# Reading a nanobody interface on a DUF4349 domain-containing protein, mutation by mutation

The residue that gives this site its character is a glutamate near the end of a helix, in a short, strongly charged stretch flanked by greasy side chains. Any binder landing here has to satisfy that acid and cover the hydrophobic surface around it. The target is a DUF4349 domain-containing protein from a Flavobacteriales bacterium, and the sequence shown may be only one of its domains. The binder is a nanobody, whose three loops, CDR1 to CDR3, make the contacts. Every structure and every binding outcome here is computed; none has been measured.

Target sequence: MFLSNKIYSTLLYILIICSACQNQENKIEIKTIEELEQITLSDINILQNINTNHIKNNIQLGELNILKLEEKELDSISVELIYFEYREYLNYINQTTTIINSINSLKNTLTTNQDQLNALKIDYSQSKNRRSDLDKHLKNEKIFVQTTSQEIKKINSILSQLNAKFDTLNKKIELIIYEN

Starting nanobody sequence: EVQLVESGGGLVQPGGSLRLSCAASGRTRRLRSMAWFRQAPGQEREFVAGIRVLIGETLYADSVRGRFTNSRDNSKNTLYLQMNSLRAEDTAVYYCAAGRRSLEHYIINPSSYDYWGQGTLVTVSS

Here is the predicted structure of the unmutated complex.
């Protein structure tokens, strides 16, 4: 009775130690994956906070105002006076249109990155014999997550700069359109 | 009405250069864009280079960036395309177009242009 219980307790203790050793082998890789998951969550939040409807409304207004401006008969003196405002207005429309068209693709990339990171974390936690394949996948996922995050931060910075100046620029353009 | 007349096409060896001209005449004061398009046999008409008439800003297709230069002489209402480092795949009929819109999605779209030249053939023979 007592000897049987000590043997059973010793076998359970050995099993717990072996399980802990296996988990320790992949601790660094799992931590790296969790850091990449936090980057991805932060990027999702950035995209969610972009007011795409407001930007789409500005693009629509901008396109209509450009058509009105281009229908006016403008002489060379008038063009020189509005050169900067006209160029900047076209730039706003072109850049924000490009960014808005990319947002759904970026959202899909972030979802894919989340799924791949979760699958990779599970694979490392289960300790498979194909460690070199897992390490290659982690290296590739790290590049994908970091590249996507750089693009999202760049887009967010560009949108902040463009949106900060649109209202002033639009007022200047509308004054030119409706000037008698 | 606006009339566009292209010139300067011809036969050239790979690596050579050509300069295309497009003279615009008529009621040009309302033009906001001019562009070069090209069409090879069996292919769709392809955007090459464009210019925003009022501000002189140029746009290029990726396939020609760094090799072709688009410019305009305002005093002559003439659009130029300097083509350097020509390749066999540049072989096409080159068309000049002029229109009233300067947003990028209009400049690159052949359907947005009101006026077209008859084209000038460029052959790059290897």
């Amino acid at each position: 009775m007592f000897l049987s219980n000590k043997i059973y307790s010793t076998l359970l203790y050995i099993l717990i130690i072996c399980s802990a050793c296996q988990n320790q082998e992949n601790k660094i890789e799992i931590k790296t994956i969790e850091e990449l998951e936090q980057i991805t969550l932060s990027d999702i939040n950035i995209l969610q906070n972009i007011n795409t409807n407001h930007i789409k409304n500005n693009i629509q207004l901008g396109e209509l105002n450009i058509l009105k401006l281009e229908e006016k008969e403008l002489d060379s003196i008038s063009v020189e006076l509005i050169y900067f405002e006209y160029r900047e207005y076209l730039n706003y429309i072109n850049q924000t249109t490009t960014i808005i068209n990319s947002i759904n693709s970026l959202k899909n990339t972030l979802t894919t990155n989340q799924d791949q990171l979760n699958a990779l974390k599970i694979d490392y936690s289960q300790s498979k014999n194909r460690r070199s394949d897992l390490d290659k996948h982690l290296k590739n996922e790290k590049i994908f997550v970091q590249t996507t995050s750089q693009e999202i931060k760049k887009i967010n910075s560009i949108l902040s700069q463009l949106n900060a100046k649109f209202d002033t620029l639009n007022k200047k353009i509308e004054l030119i359109i409706y000037e008698n | 009405e606006v009339q566009l007349v292209e010139s300067g096409g011809g036969l050239v060896q790979p690596g050579g250069s050509l300069r295309l001209s497009c003279a615009a005449s008529g009621r040009t004061r309302r033009l906001r864009s001019m562009a070069w398009f090209r069409q090879a046999p069996g292919q769709e008409r392809e955007f090459v280079a464009g210019i925003r008439v009022l501000i002189g800003e140029t746009l290029y297709a990726d396939s020609v960036r760094g090799r072709f230069t688009n410019s305009r002489d305002n005093s002559k209402n003439t659009l130029y395309l300097q083509m350097n480092s020509l390749r066999a795949e540049d072989t096409a009929v080159y068309y000049c177009a002029a229109g009233r819109r300067s947003l990028e999605h209009y400049i690159i779209n052949p359907s947005s242009y009101d006026y077209w030249g008859q084209g000038t053939l460029v052959t790059v023979s290897s």

Numbering runs sequentially along each chain, not by an antibody scheme. The glutamate is the target's E70, with E71, K72 and E73 just after it. Around them lie L67, L74, I77, V79, Y86, L90 and I93.

In the starting design, the binder's R32 (CDR1) and S102 (CDR3) both engage E70. L54 and I55 (CDR2) cover V79, Y83 and Y86, while E57 pairs with the target's R87. In CDR3, R101 rests against L67, and L103 sits among E63, I66, L90 and I93. Each mutant below is compared with the incumbent, the best design so far.

## S to G at position 102

With S to G at position 102, in CDR3, binding is predicted to deteriorate plainly versus the incumbent, which stays as it was. S102 hydrogen-bonds to the target's E70 through its backbone, and its side chain bonds to E70 and Y86. G102 keeps only the backbone bond. Losing the polar side chain is the likely cost.

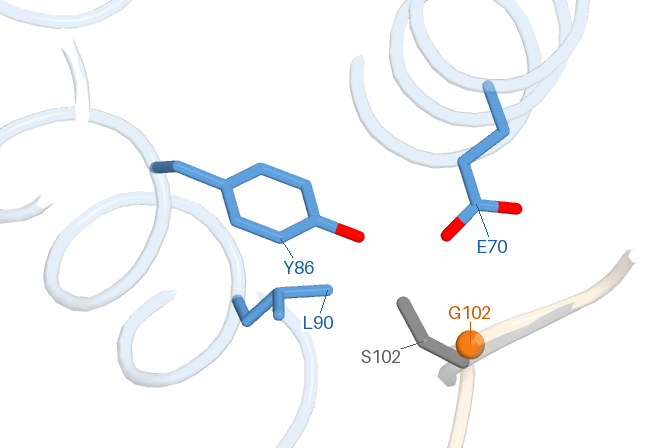
Close-up of S to G at position 102, with the old side chain in gray, the new one in orange and the target's E70, Y86 and L90 in blue. Only one of the repeated predictions is pictured each time, with dashes for its possible hydrogen bonds; the text follows the consensus of the predictions, so the two can differ.

## R to T at position 32

Owing to R to T at position 32, in CDR1, the modelled complex weakens by a large margin, and the incumbent is kept. R32 lies against E70, and its side chain hydrogen-bonds to the backbone of E70 and K72. The mutant has no reliably predicted placement, so its contacts cannot explain the loss. Threonine is much smaller than arginine, and lost reach may be the reason.

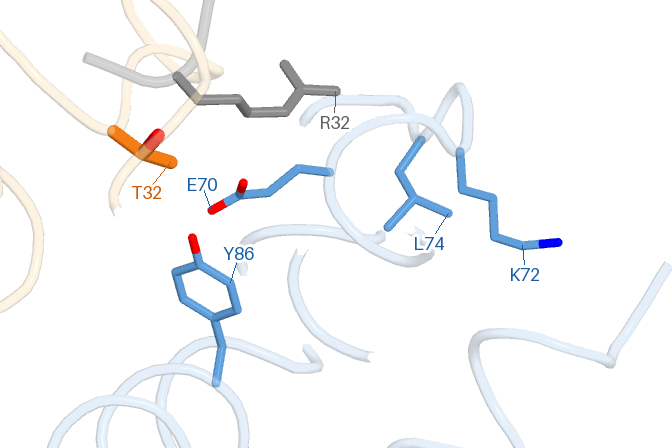
Close-up of R to T at position 32, with the target's E70, K72, L74 and Y86.

## R to Y at position 32

Following R to Y at the same position, the complex shows plainly improved predicted binding, and Y32 is carried forward in the new incumbent. The tyrosine covers E70, L74 and I77, and its side chain hydrogen-bonds to the backbone of L69 and K72. Nearby, the binder's R29 gains a salt bridge with E73 and a backbone-to-backbone bond with L74, while L103 loses its contact with L90. A large aromatic side chain that can also hydrogen-bond probably suits this mix of greasy and polar surface.

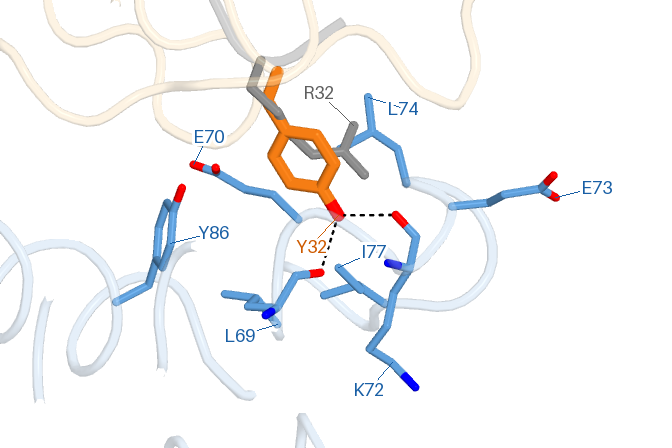
Close-up of R to Y at position 32, with the target's L69, E70, K72, E73, L74, I77 and Y86.

## Y to Q at position 32

Taken alone, the Y to Q variant at position 32 is predicted to bind less tightly than the incumbent, a plain loss, so Y32 stays. Q32 touches only E70, giving up L74, I77 and both bonds to the target's backbone. The neighbouring arginines suffer too: R29 loses its contact with E73 and its backbone bond with L74, and R30 loses its bond to the backbone of E71. Glutamine is polar but has no aromatic ring, which probably leaves the hydrophobic part of the site poorly covered.

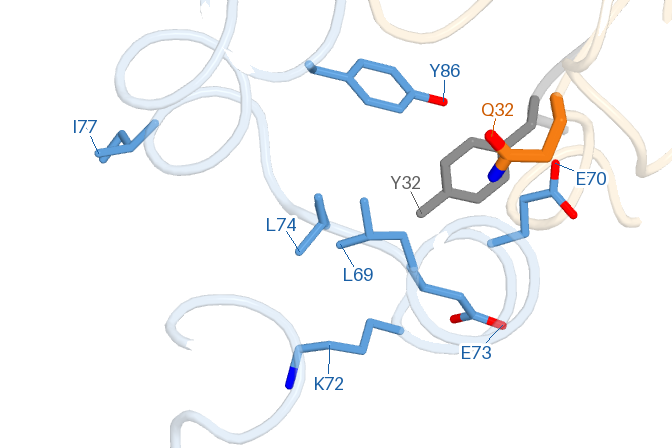
Close-up of Y to Q at position 32, with the target's L69, E70, K72, E73, L74, I77 and Y86.

## R to K at position 100 with R to N at position 101

The variant carrying R to K at position 100 and R to N at position 101, both in CDR3, roughly keeps its predicted affinity, and neither mutation is adopted. K100 retains the salt bridge with E71 but not the contact with E70. In the incumbent, R101 pairs with E70 and E71 and reaches L67; N101 has only faint contact with L67 and E70. Elsewhere, E57 pairs with R87, L103 regains L90 and E104 bonds to N94, which may offset the loss. The two mutations cannot be separated here.

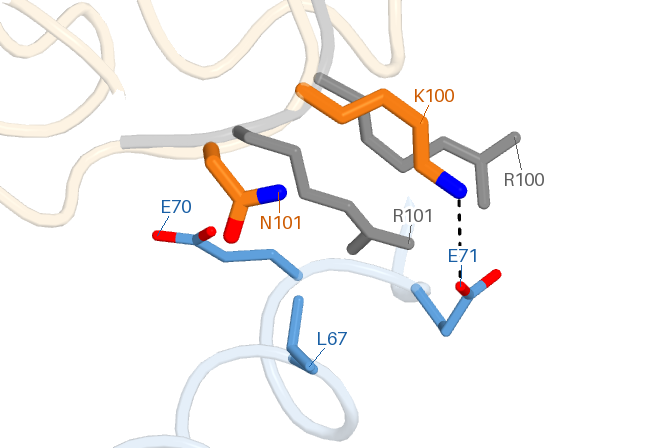
Close-up of R to K at position 100 and R to N at position 101, with the target's L67, E70 and E71.

## S to G at position 102, again

S to G at position 102, now alongside Y32: binding is predicted to hold about steady versus the incumbent, which is retained. The side-chain bonds to E70 and Y86 vanish as before, and the backbone bond to E70 remains. This time Y32 reaches Y86 and L54 reaches I82, although R30 loses its bond to the backbone of E71. The new hydrophobic contacts may compensate for the missing polar ones.

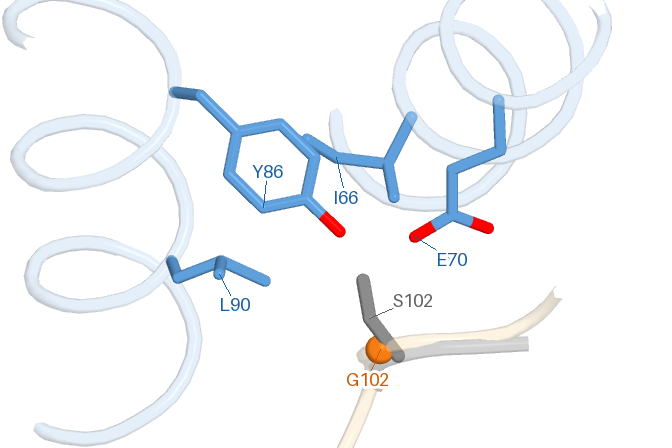
Close-up of S to G at position 102, with the target's I66, E70, Y86 and L90.

## L to M at position 31 with S to R at position 102

Owing to L to M at position 31, in CDR1, together with S to R at position 102, the modelled complex weakens greatly, and both mutations are dropped. L31 has only slight contact with L74, whereas S102 holds E70 and Y86. Neither new side chain is placed with confidence, so the contacts are silent on the cause. Arginine is far bulkier than serine and may not fit, but the pair leaves that unproven.

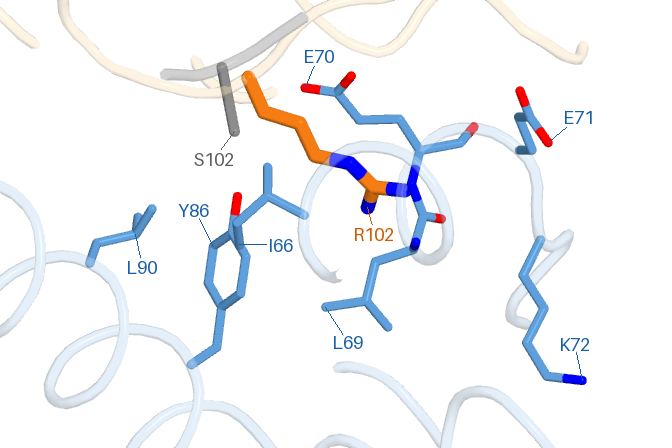
Close-up of S to R at position 102, with the target's I66, L69, E70, E71, K72, Y86 and L90.

## L to W at position 103

Following L to W at position 103, in CDR3, the complex shows severely impaired predicted binding, and L103 stays. In the incumbent, this leucine nestles against E63, I66 and I93. The tryptophan has no dependable predicted position, so no contacts account for the result. Its much larger side chain may simply be too big for the space that leucine fills.

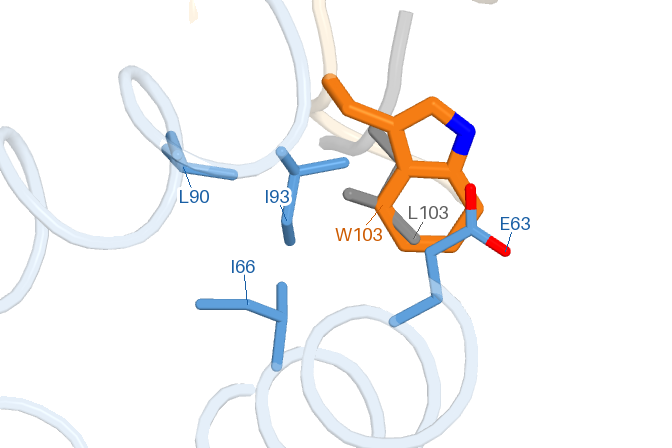
Close-up of L to W at position 103, with the target's E63, I66, L90 and I93.

## L to P at position 54

Taken alone, the L to P variant at position 54, in CDR2, is predicted to bind about as tightly as the incumbent, which is kept. P54 still meets L74 and Y86, trading V79 for I82. Around it, Y32 gains Y86 and R100 gains E71, while R52 loses L90, I55 loses Y83 and R30 loses its bond to the backbone of E71. Both side chains are nonpolar, which probably helps the hydrophobic contact survive.

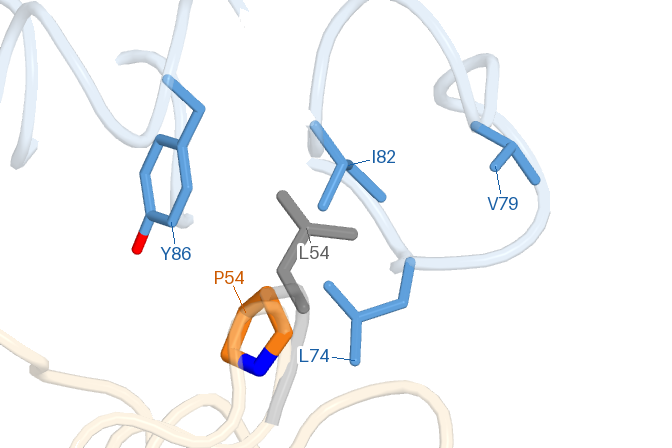
Close-up of L to P at position 54, with the target's L74, V79, I82 and Y86.

## R to N at position 101 with S to K at position 102

The variant pairing R to N at position 101 with S to K at position 102 loses a large amount of predicted affinity, and the incumbent stands. The pair replaces R101, with its salt bridges to E70 and E71, and S102, with its bonds to E70 and Y86. Neither replacement is confidently placed. Lysine's positive charge might be expected to suit E70, but its bulk may be the problem; the pair cannot settle it.

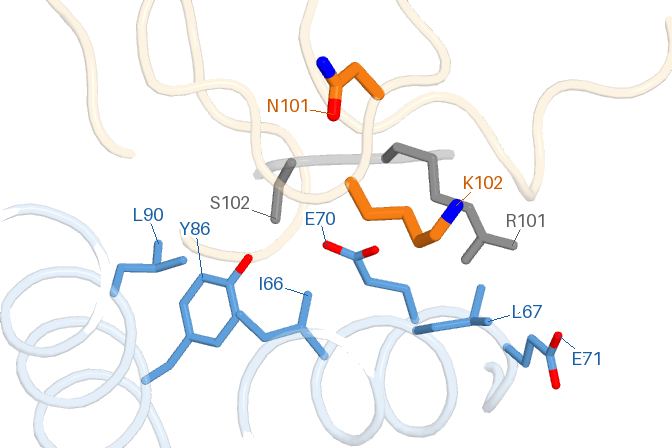
Close-up of R to N at position 101 and S to K at position 102, with the target's I66, L67, E70, E71, Y86 and L90.

## R to A at position 101

R to A at position 101: binding is predicted to deteriorate plainly versus the incumbent, so R101 remains. A101 has only a trace of contact with E70, and the salt bridges to E70 and E71 and the bond to the backbone of L67 are gone. Y106 also loses L67. New contacts from L103 to L90 and from E104 to N94 do not rescue the mutant. Alanine is small and uncharged, so it probably cannot answer the two acids.

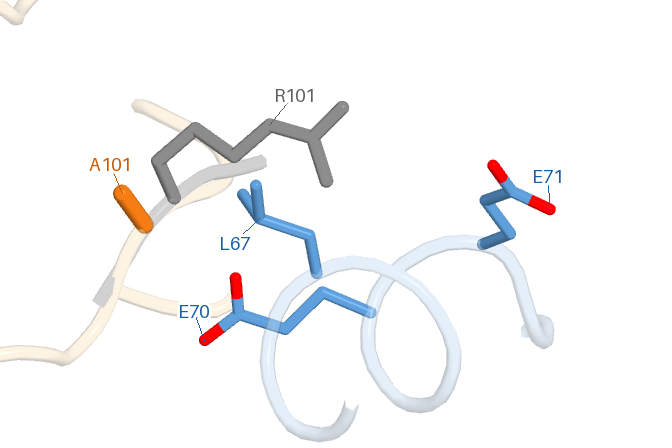
Close-up of R to A at position 101, with the target's L67, E70 and E71.

## H to R at position 105

Owing to H to R at position 105, in CDR3, the modelled complex changes little, staying about as strong as before, and H105 is retained. The histidine only grazes E63, whereas R105 forms a salt bridge with it. L103 loses I93 at the same time, which may cancel the benefit of the new charge pair.

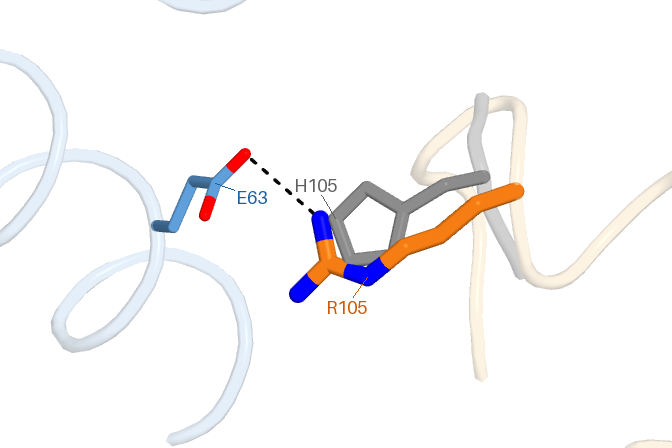
Close-up of H to R at position 105, with the target's E63.

## I to R at position 55 with L to M at position 103

Following I to R at position 55, in CDR2, and L to M at position 103, the complex shows severely impaired predicted binding, and neither mutation is kept. I55 covers Y83, Y86 and R87 and makes a backbone bond to Y83; L103 covers E63, I66 and I93. The model places neither new side chain firmly. Putting a positive charge near the target's R87 may be unfavorable, but the share owed to each mutation is unknown.

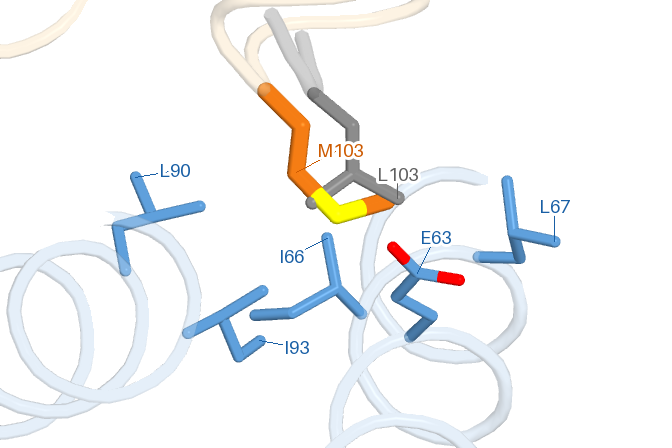
Close-up of L to M at position 103, with the target's E63, I66, L67, L90 and I93.

## R to N at position 101 with S to M at position 102

The variant joining R to N at position 101 with S to M at position 102 is predicted to bind far less tightly than the incumbent, which remains unchanged. The same salt bridges and S102 bonds are at stake, and again neither new side chain has a trustworthy placement. Methionine is larger than serine and lacks its hydroxyl, either of which may hurt beside E70, though the pairing hides the source.

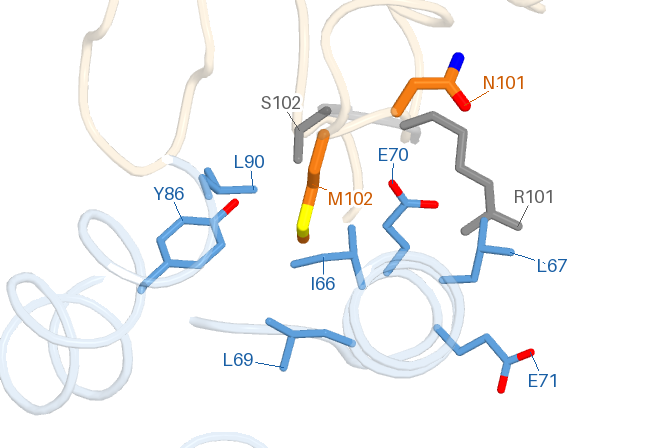
Close-up of R to N at position 101 and S to M at position 102, with the target's I66, L67, L69, E70, E71, Y86 and L90.

## Y to T at position 32 with L to F at position 54

The variant with Y to T at position 32 and L to F at position 54 loses much of its predicted affinity, and both incumbent residues stay. Y32 covers E70, L74 and I77, while L54 covers L74, V79 and Y86. Neither replacement is placed confidently. Threonine's small size probably leaves Y32's surface uncovered, but the effect of F54 cannot be isolated.

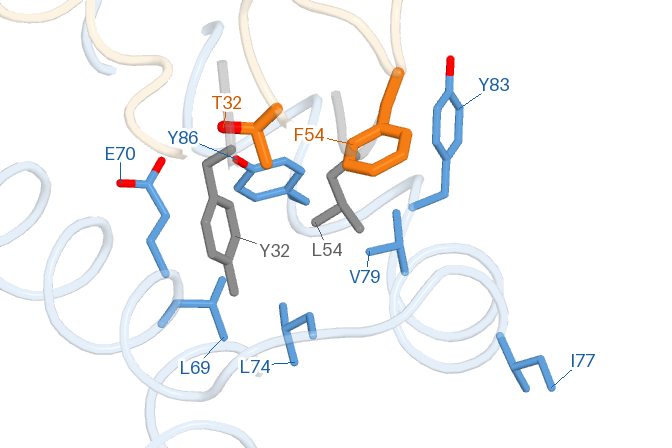
Close-up of Y to T at position 32 and L to F at position 54, with the target's L69, E70, L74, I77, V79, Y83 and Y86.

## E to D at position 104 with Y to R at position 113

E to D at position 104 with Y to R at position 113, both in CDR3: binding is predicted to improve plainly over the incumbent, and both mutations are carried forward. E104 merely brushes the target's N94, but D104 lies against it and hydrogen-bonds to it through both backbone and side chain. L103 also regains L90, while R30 loses its salt bridge with E73 and Y32 its bond to the backbone of L69. Position 113 has no steady target contact before or after. Aspartate's shorter acidic side chain may fit N94 better, but R113's share remains untested.

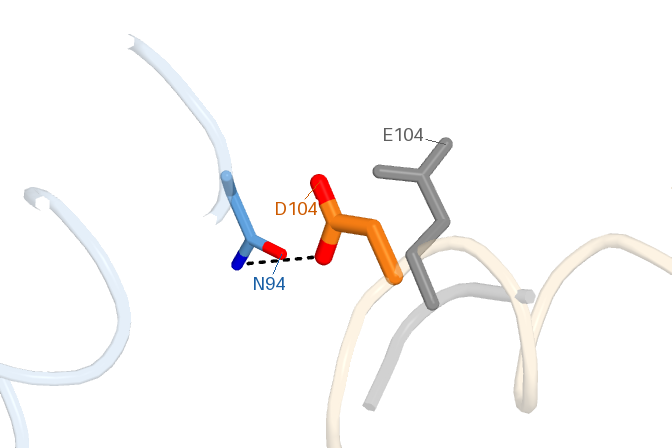
Close-up of E to D at position 104, with the target's N94.

## D to F at position 104

Owing to D to F at position 104, the modelled complex weakens greatly, and D104 is kept. F104 has no steady contact with the target, so every bond to N94 disappears. L103 gains L67, but R29 loses its contact with E73 and its backbone bond with L74, and R30 loses its bond to the backbone of E71. The nonpolar phenylalanine side chain cannot replace aspartate's hydrogen bond, a likely part of the loss.

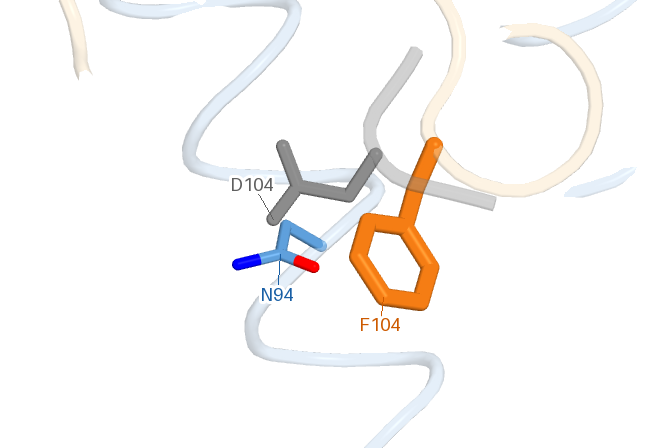
Close-up of D to F at position 104, with the target's N94.

## The overall best design

The best design carries three mutations from the start: R to Y at position 32, E to D at position 104 and Y to R at position 113. It is predicted to bind far better than the starting design, with moderate confidence in its interface.

Final nanobody sequence: EVQLVESGGGLVQPGGSLRLSCAASGRTRRLYSMAWFRQAPGQEREFVAGIRVLIGETLYADSVRGRFTNSRDNSKNTLYLQMNSLRAEDTAVYYCAAGRRSLDHYIINPSSRDYWGQGTLVTVSS

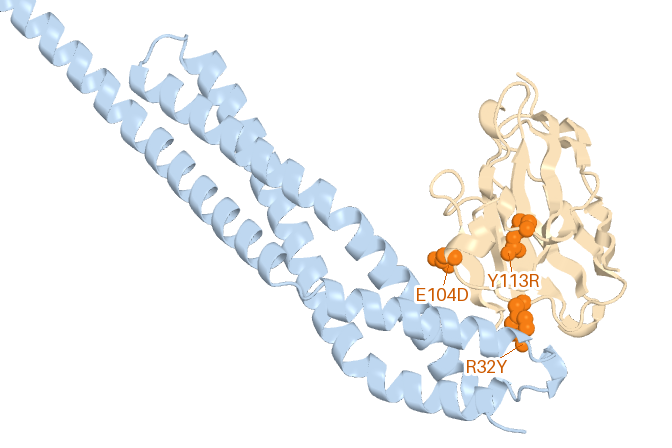
The whole final complex, with the target in pale blue, the binder in pale orange and the side chains that differ from the start as orange spheres.

## What this target wants from a binder

At position 32, the predictions favor a large aromatic side chain with a polar group: tyrosine outdoes arginine and glutamine, and threonine fares badly both alone and in a pair. At 104, they favor aspartate facing N94 and disfavor phenylalanine, although aspartate's gain arrived together with R113.

At 101, a positive charge facing E70 and E71 looks useful, since alanine alone is worse. Asparagine holds up beside K100 but not beside K102 or M102, so its own effect is unclear. At 102, small is the safer choice: serine serves well, glycine is worse in one background and neutral in another, and arginine, lysine and methionine all appear in failing pairs.

At 103, leucine is favored for the hydrophobic patch. Tryptophan is strongly disfavored, and methionine is under suspicion only through a pair. Position 54 accepts leucine or proline, while phenylalanine remains unresolved. I55 covers Y83 and Y86, and E57 pairs with R87; both look worth keeping, though neither has been tested alone. Finally, an added salt bridge is no guarantee of gain, as R105 with E63 shows: the predictions favor new contacts that leave the existing ones in place.